Q: The target is 4-hydroxy-4-methyl-2-oxoglutarate aldolase: MVKTADLCDDYADELTLCRMELKSFGGKKQFEGPISTVKVFEDNVLVKESLKTIPEGHVLVVDGGGSKNCALVGDLLGAIAEERKIAGIIVNGCVRDTAELATQNIGVLALGSNPFKSIKKGEGERDIPVNFGDAAFVPGHYVYADEDGVVVAEQKL

The starting minibinder is: NAPPSAALRDVMEEVEDFERELRDPNLSPERRSEVQRLLPVMKRMRDAKRERDRLAALATGQSPPAQ

The two are predicted to dock like this:
């Protein structure tokens, strides 16, 4: 993957920086891919459904509303994503099982960790634009992530 | 017999769900192949969590030494 700093040097007008503070929990520090989205609040049923069904190579962007009250992703969902060759998961919310996530060959970015699991009502919406960090994550657009940050483009550059 | 831990129950449910998918005669060949790859991974996670539950039960259920 090309570094985000180099992408910004070459394509500044085509990139938007996600300004949310995100921490890396997965085994991959660098990842990229077409965007799939899901919007939830403290409920990971649709997050699980998304990780079980989105195309290989996609990055799932999870808008959890910024809640730090529970985890939306743990070792089980990480293992599903890894086996399905999902490139990564970006979470506006929290994760758990961080020791296990760190061993999995996927990117995982989140606000932090929380050992409490989410509620299972099945509310939320998949495949809509989601907005956080002053960036829009639109299904079918493209995201690049590394140690320096997360940038979004309307297409692979 | 103690009930399975929440973590073990969660992975057991995923194993059951994937096994149910494989019994659907309308499942696409692409999805069938994918579930066939996922199921061994889920079963290994299930088996690892069963072992952790067993070890935890032994650690808490050991009898005091006989006098």
């Amino acid at each position: 993957m090309v570094k985000t700093a180099d992408l910004c040097d070459d394509y500044a007008d085509e990139l938007t920086l996600c300004r949310m503070e995100l921490k890396s929990f997965g085994g991959k520090k660098q990842f990229e891919g077409p965007i799939s989205t899901v919007k939830v609040f403290e409920d990971n049923v649709l997050v699980k459904e998304s990780l079980k069904t989105i195309p290989e190579g996609h990055v799932l962007v999870v808008d959890g509303g910024g809640s730090k009250n529970c985890a939306l992703v743990g070792d089980l969902l990480g293992a599903i994503a890894e086996e399905r060759k999902i490139a990564g998961i970006i979470v506006n919310g929290c994760v758990r099982d961080t020791a296990e996530l760190a061993t999995q060959n996927i990117g995982v970015l989140a606000l932090g960790s929380n050992p409490f699991k989410s509620i299972k009502k099945g509310e939320g919406e998949r495949d809509i634009p989601v907005n956080f960090g002053d960036a829009a994550f639109v299904p079918g657009h493209y995201v690049y992530a590394d140690e320096d940050g997360v940038v979004v483009a309307e297409q692979k550059l | 017999n103690a009930p399975p831990s929440a973590a073990l129950r969660d992975v057991m449910e995923e194993v059951e769900d994937f096994e149910r998918e494989l019994r659907d005669p309308n499942l696409s060949p692409e999805r069938r192949s994918e579930v066939q790859r996922l199921l061994p991974v889920m079963k290994r996670m299930r088996d690892a969590k069963r072992e952790r539950d067993r070890l935890a039960a032994l650690a808490t259920g050991q009898s005091p030494p006989a006098q």

All structures and binding effects here are computed, not measured.

Binder E14 touches target L76 and forms salt bridges with K48 and K52; binder D17, R20 and N26 lack steady contacts. How would you describe the impact of E14→L + D17→E + R20→E + N26→G on binding?

A: Positive, by prediction, so this becomes the reference. Binder L14 rests against target K48, L76 and I80, while the longer E17 takes over both salt bridges. Leucine probably suits the nonpolar patch better, though no substitution is isolated.

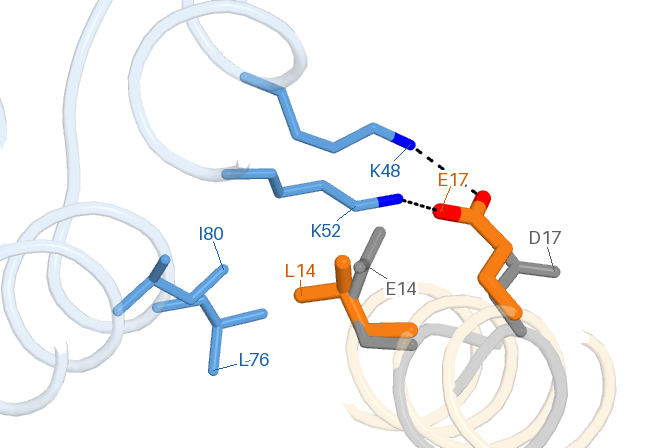
E14→L + D17→E (old side chains gray, new orange) with target K48, K52, L76 and I80 (blue). Throughout, dashed lines are the polar contacts of just the one model drawn; a bond that most other predictions lack is treated as absent in the text.

Q: Binder D10 and E34 pair with target K117 and R84; L14 and M45 both touch target L76. Does D10→G + L14→W + E34→Q + M45→Q tighten binding?

A: No, predicted binding is far weaker, with no reliable placement. Lost charges and tryptophan's bulk may both contribute.

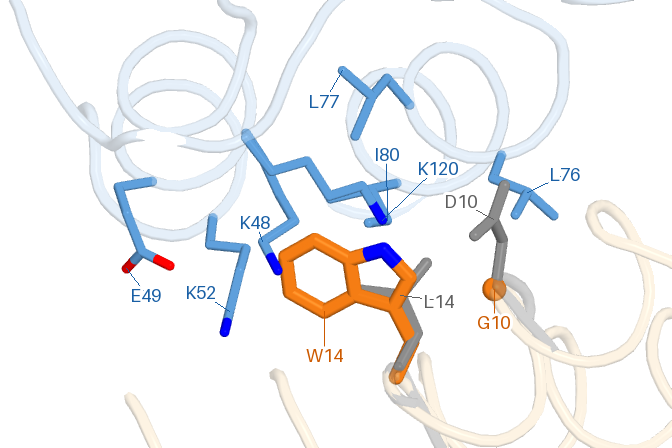
L14→W + D10→G overlaid on the reference pose, near target K48, L76 and I80.

Q: Binder E13 has no steady partner, while E17 bridges target K48 and K52. Where does E13→N + E17→D stand?

A: Behind the reference in predicted binding. Both bridges disappear, probably because aspartate is one carbon shorter; the starting D17 also lacks them.

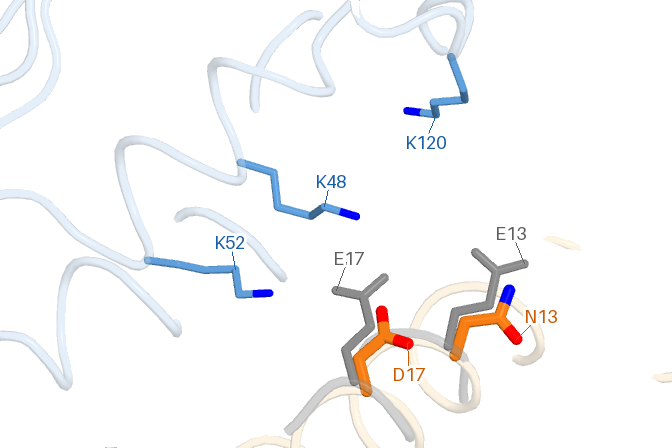
E17→D + E13→N with target K48, K52 and K120.

Q: Binder L14 and M45 cover target L76, R31 hydrogen-bonds to target K52's backbone, and V35 lacks a partner. Any benefit from L14→E + R31→E + V35→A + M45→K?

A: None; it's a predicted liability. Binder E14 and K45 pair with target K48 and D75, but position 14 leaves target L76 and I80, and the backbone bond goes. New salt bridges apparently cannot compensate.

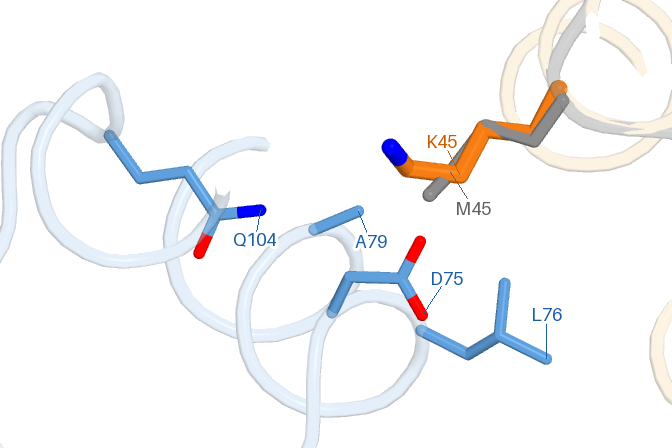
M45→K with target D75, L76 and A79.

Q: Binder D10 and E34 pair with target K117 and R84. What is the impact of D10→K + E34→K?

A: Strongly negative, the predictions suggest. No dependable arrangement emerges, plausibly because both lysines would face positive charges.

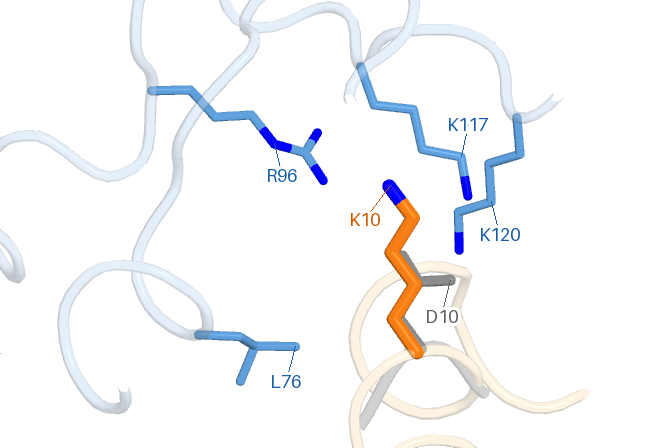
D10→K overlaid on the reference pose, near target R96, K117 and K120.

Q: Binder R50 and S63 make no lasting target contact. Does the R50→Y + S63→T variant bind more tightly?

A: Yes, it is predicted to, and becomes the reference. Neither new residue engages the target. Binder V41 gains contact with target E83 and L14 loses target K48, which doesn't explain the gain.

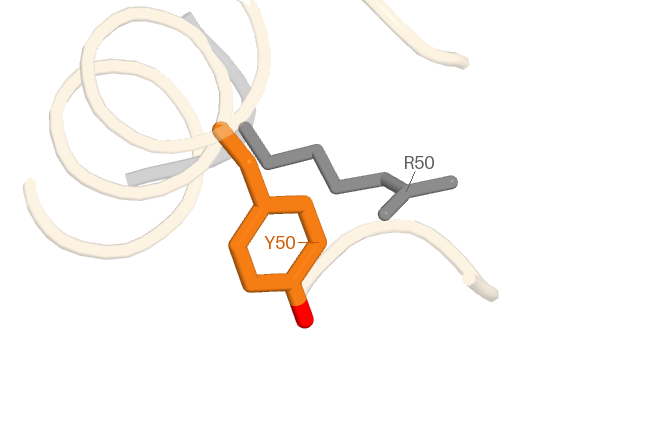
R50→Y, with no target residue close enough to draw.

Q: Binder E21 grazes target K52, and L38 nestles against target I80, E83 and R84. Where does E21→A + L38→M stand?

A: Far behind the reference, as modelled. Binder M38 and E34 lose packing against target R84, as does F18 against target K52. Branched leucine may support this area better than flexible methionine.

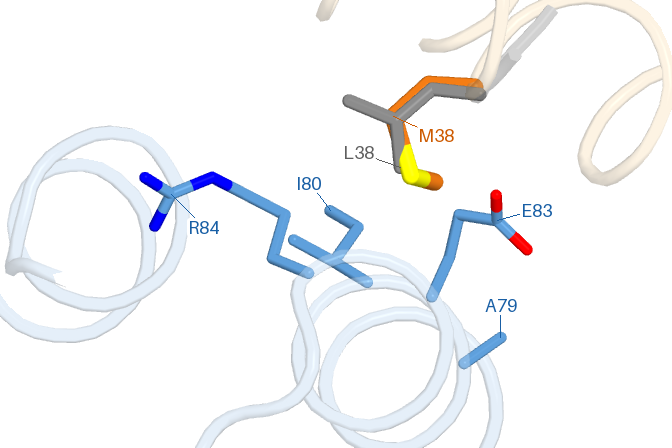
L38→M with target I80, E83 and R84.

Q: Binder L14 touches target L76 and I80; M45 touches target D75, L76 and A79. Any benefit from L14→K + M45→K?

A: None; it's a severe predicted liability, without a trustworthy placement. Burying two charges against nonpolar side chains is probably costly.

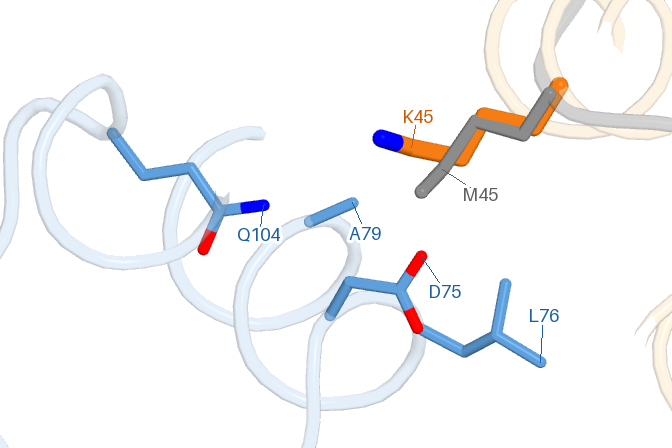
M45→K overlaid on the reference pose, near target D75, L76 and A79.

Q: Binder F18 and L38 share target I80, E34 pairs with target R84, and M45 covers target A79. How would you describe F18→E + E34→Y + L38→Q + M45→F?

A: Very negative for computed binding, leaving the placement uncertain. Polar replacements around target I80 may dismantle the hydrophobic center.

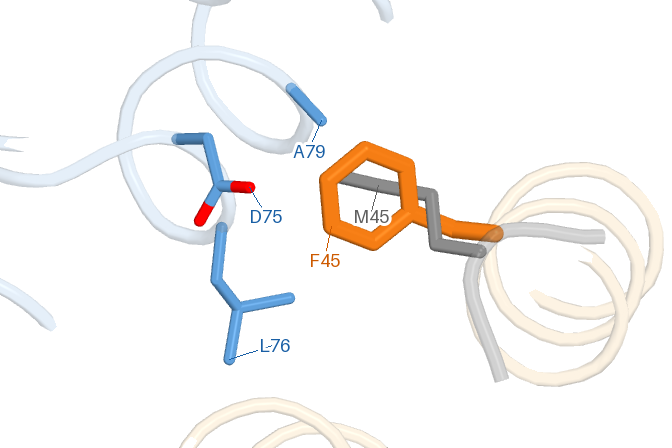
M45→F with target D75, L76 and A79.

Q: Binder V11, E34, V41 and K49 meet target L76, R84, E83 and D75, respectively. Does V11→L + E34→K + V41→L + K49→M bind more tightly?

A: No, much less tightly by prediction, with no convincing complex. Removing the partners of target R84 and D75 is a plausible cause.

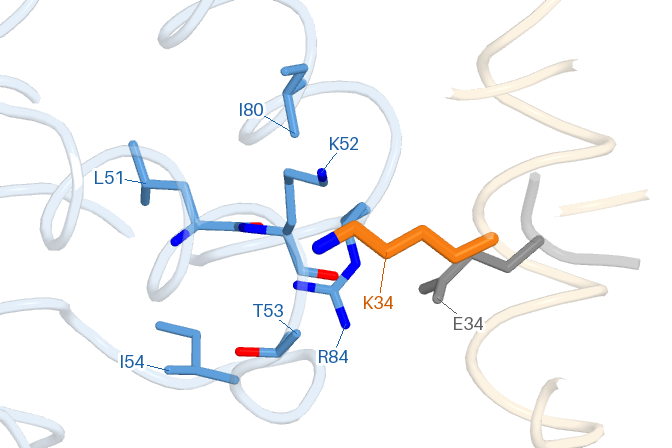
E34→K overlaid on the reference pose, near target K52, I80 and R84.

Q: Binder A6 has no steady contact; D10, M42 and K49 meet target K117, I80 and D75, respectively. Where does A6→G + D10→E + M42→L + K49→I stand?

A: Behind the reference in expected affinity. Binder E10 reaches target L76 and R96, but L42 only brushes target I80 and I49 loses the salt bridge. Those losses may outweigh the gains.

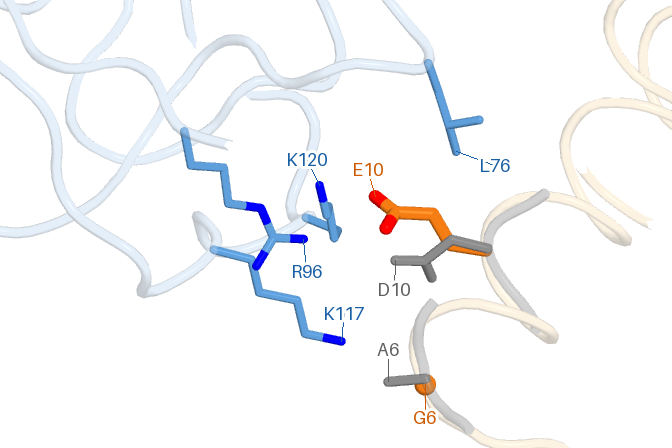
D10→E + A6→G with target L76, R96 and K117.

Q: Binder P4 and A7 lack steady contacts, while V11 and V41 touch target L76 and E83. Any benefit from P4→K + A7→G + V11→A + V41→I?

A: Yes, a predicted benefit, making this the reference. Binder A11 and I41 keep those contacts, D10 now pairs with target K120, and L14 regains target K48. Smaller residues may let the first helix settle better.

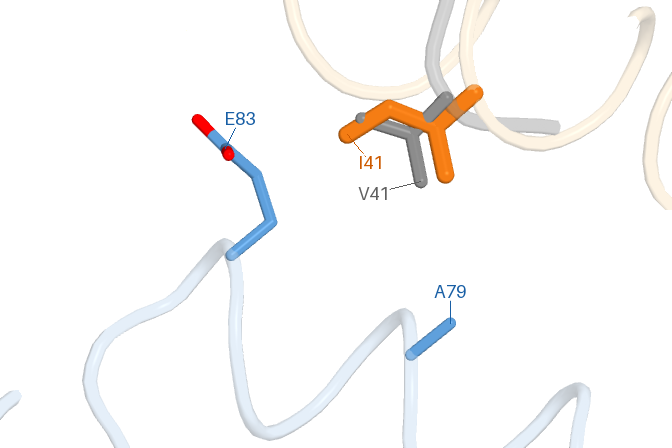
V41→I with target A79 and E83.

Q: Binder E17 bridges target K48 and K52; E34, I41 and M45 meet target R84, E83 and A79. What is the impact of E17→W + E34→D + I41→R + M45→Y?

A: Sharply negative, as computed, with no settled orientation. Tryptophan cannot form the lysine salt bridges, and the larger residues may crowd the interface.

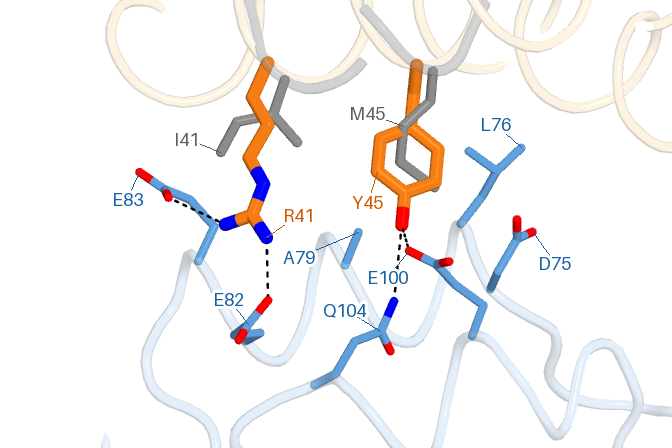
M45→Y + I41→R with target D75, L76, A79 and E83.

Q: Binder A6, D10, E34 and M45 contact target K117, K120, R84 and A79, respectively. Does A6→E + D10→Q + E34→K + M45→F tighten binding?

A: No, modelled binding is much weaker. Binder E6 pairs with target K117 and F45 keeps methionine's contacts, but Q10 loses its bridge and K34 faces target R84. Poorer charge matching is the likely problem.

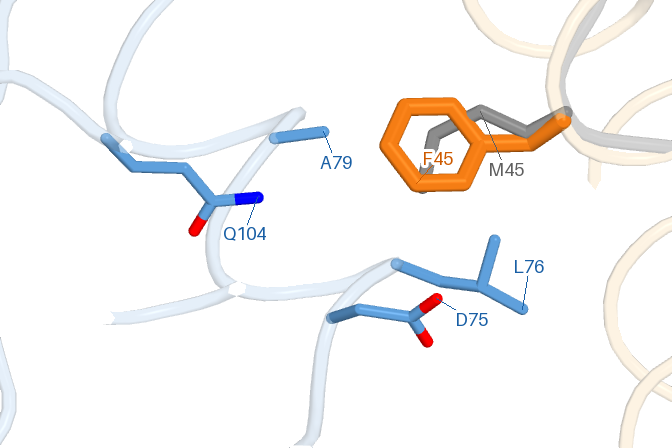
M45→F with target D75, L76 and A79.

Q: Binder D10 pairs with target K120, and F18 lies against target K52 and I80. Where does D10→S + F18→W stand?

A: Far behind the reference in the predictions, without a credible docking position. Serine lacks the charge, and tryptophan may be too large.

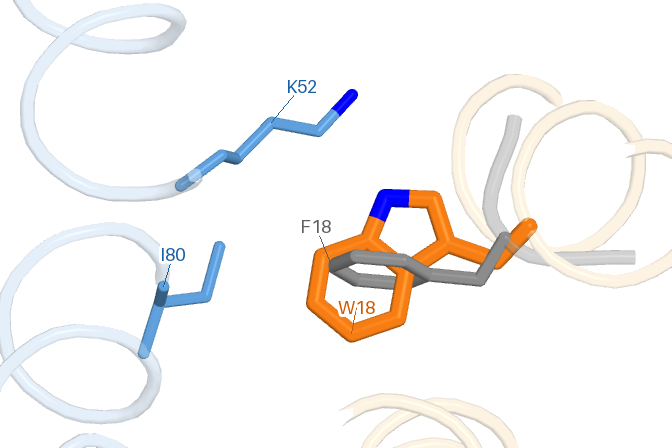
F18→W overlaid on the reference pose, near target K52 and I80.

Q: Binder A11 and K49 meet target L76 and D75; E21 skims target K52, whose backbone bonds to binder R31. Any benefit from A11→P + E21→Q + R31→K + K49→Q?

A: None; it's a major computed liability, and the binding geometry is unresolved. Proline probably distorts the first helix, while glutamine gives up a salt bridge.

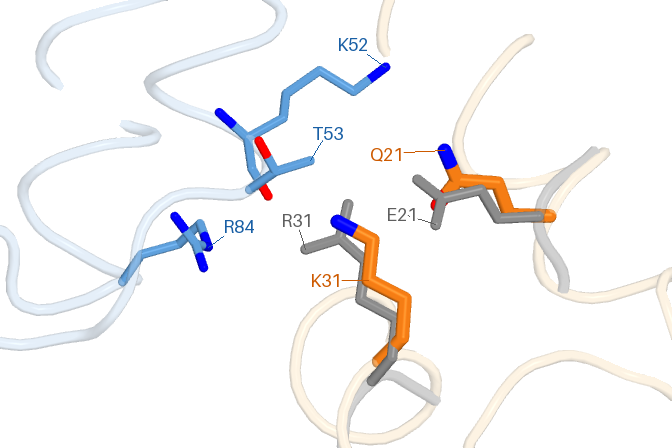
R31→K + E21→Q overlaid on the reference pose, near target K52 and R84.

Q: Binder A11 and L14 touch target L76; E34 and L38 touch target R84. How would you describe A11→L + L14→I + E34→L + L38→M?

A: Markedly negative for predicted binding. Binder L34 touches target R84 without a salt bridge, and both M38 and F18 lose target I80. Extra nonpolar surface seems a poor exchange for fit and charge pairing.

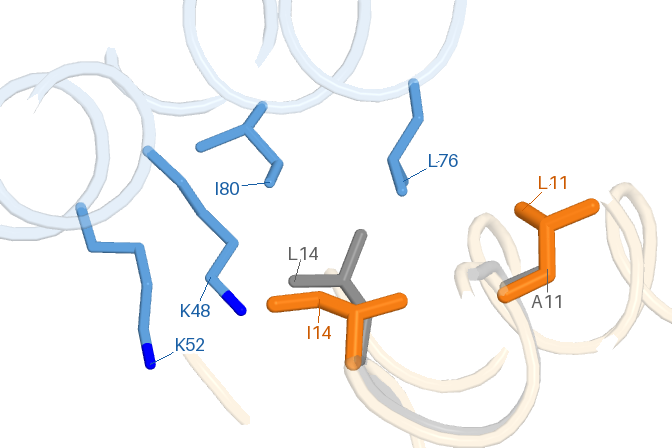
L14→I + A11→L with target K48, K52, L76 and I80.

Q: Which design is best overall?

A: The one combining E14→L + D17→E + R20→E + N26→G, then R50→Y + S63→T, then P4→K + A7→G + V11→A + V41→I. It is predicted to bind far better than the start.

Its sequence is: NAPKSAGLRDAMELVEEFEEELRDPGLSPERRSEVQRLLPIMKRMRDAKYERDRLAALATGQTPPAQ

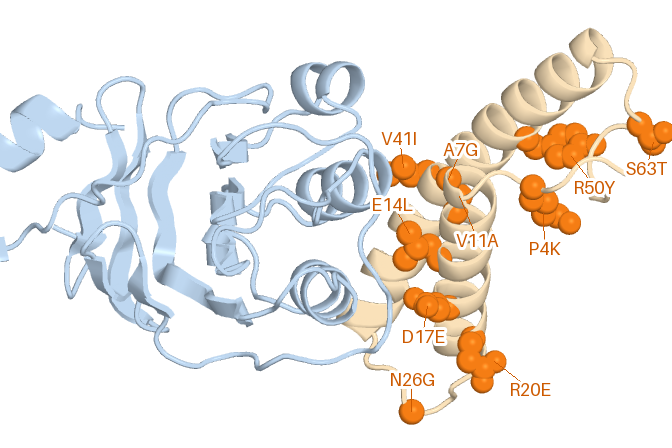
The final complex, with the target pale blue, the binder pale orange and changed side chains as orange spheres.

Q: What does this target want from a binder?

A: The predictions favor a nonpolar center, with binder A11, L14, F18, L38, M42 and M45 covering the target helix that bears L76, A79 and I80, and binder I41 against target E83.

Around it, they favor complementary charges: binder D10 for target K120, glutamate's reach at binder 17 for target K48 and K52, binder E34 for target R84, and binder R37 and K49 for target E83 and D75. Binder R31 adds a backbone hydrogen bond.

They disfavor charges or bulkier rings in the center, shortened or reversed acids at the rim, and proline within a helix. Every variant changes several residues, so these individual preferences remain inferences.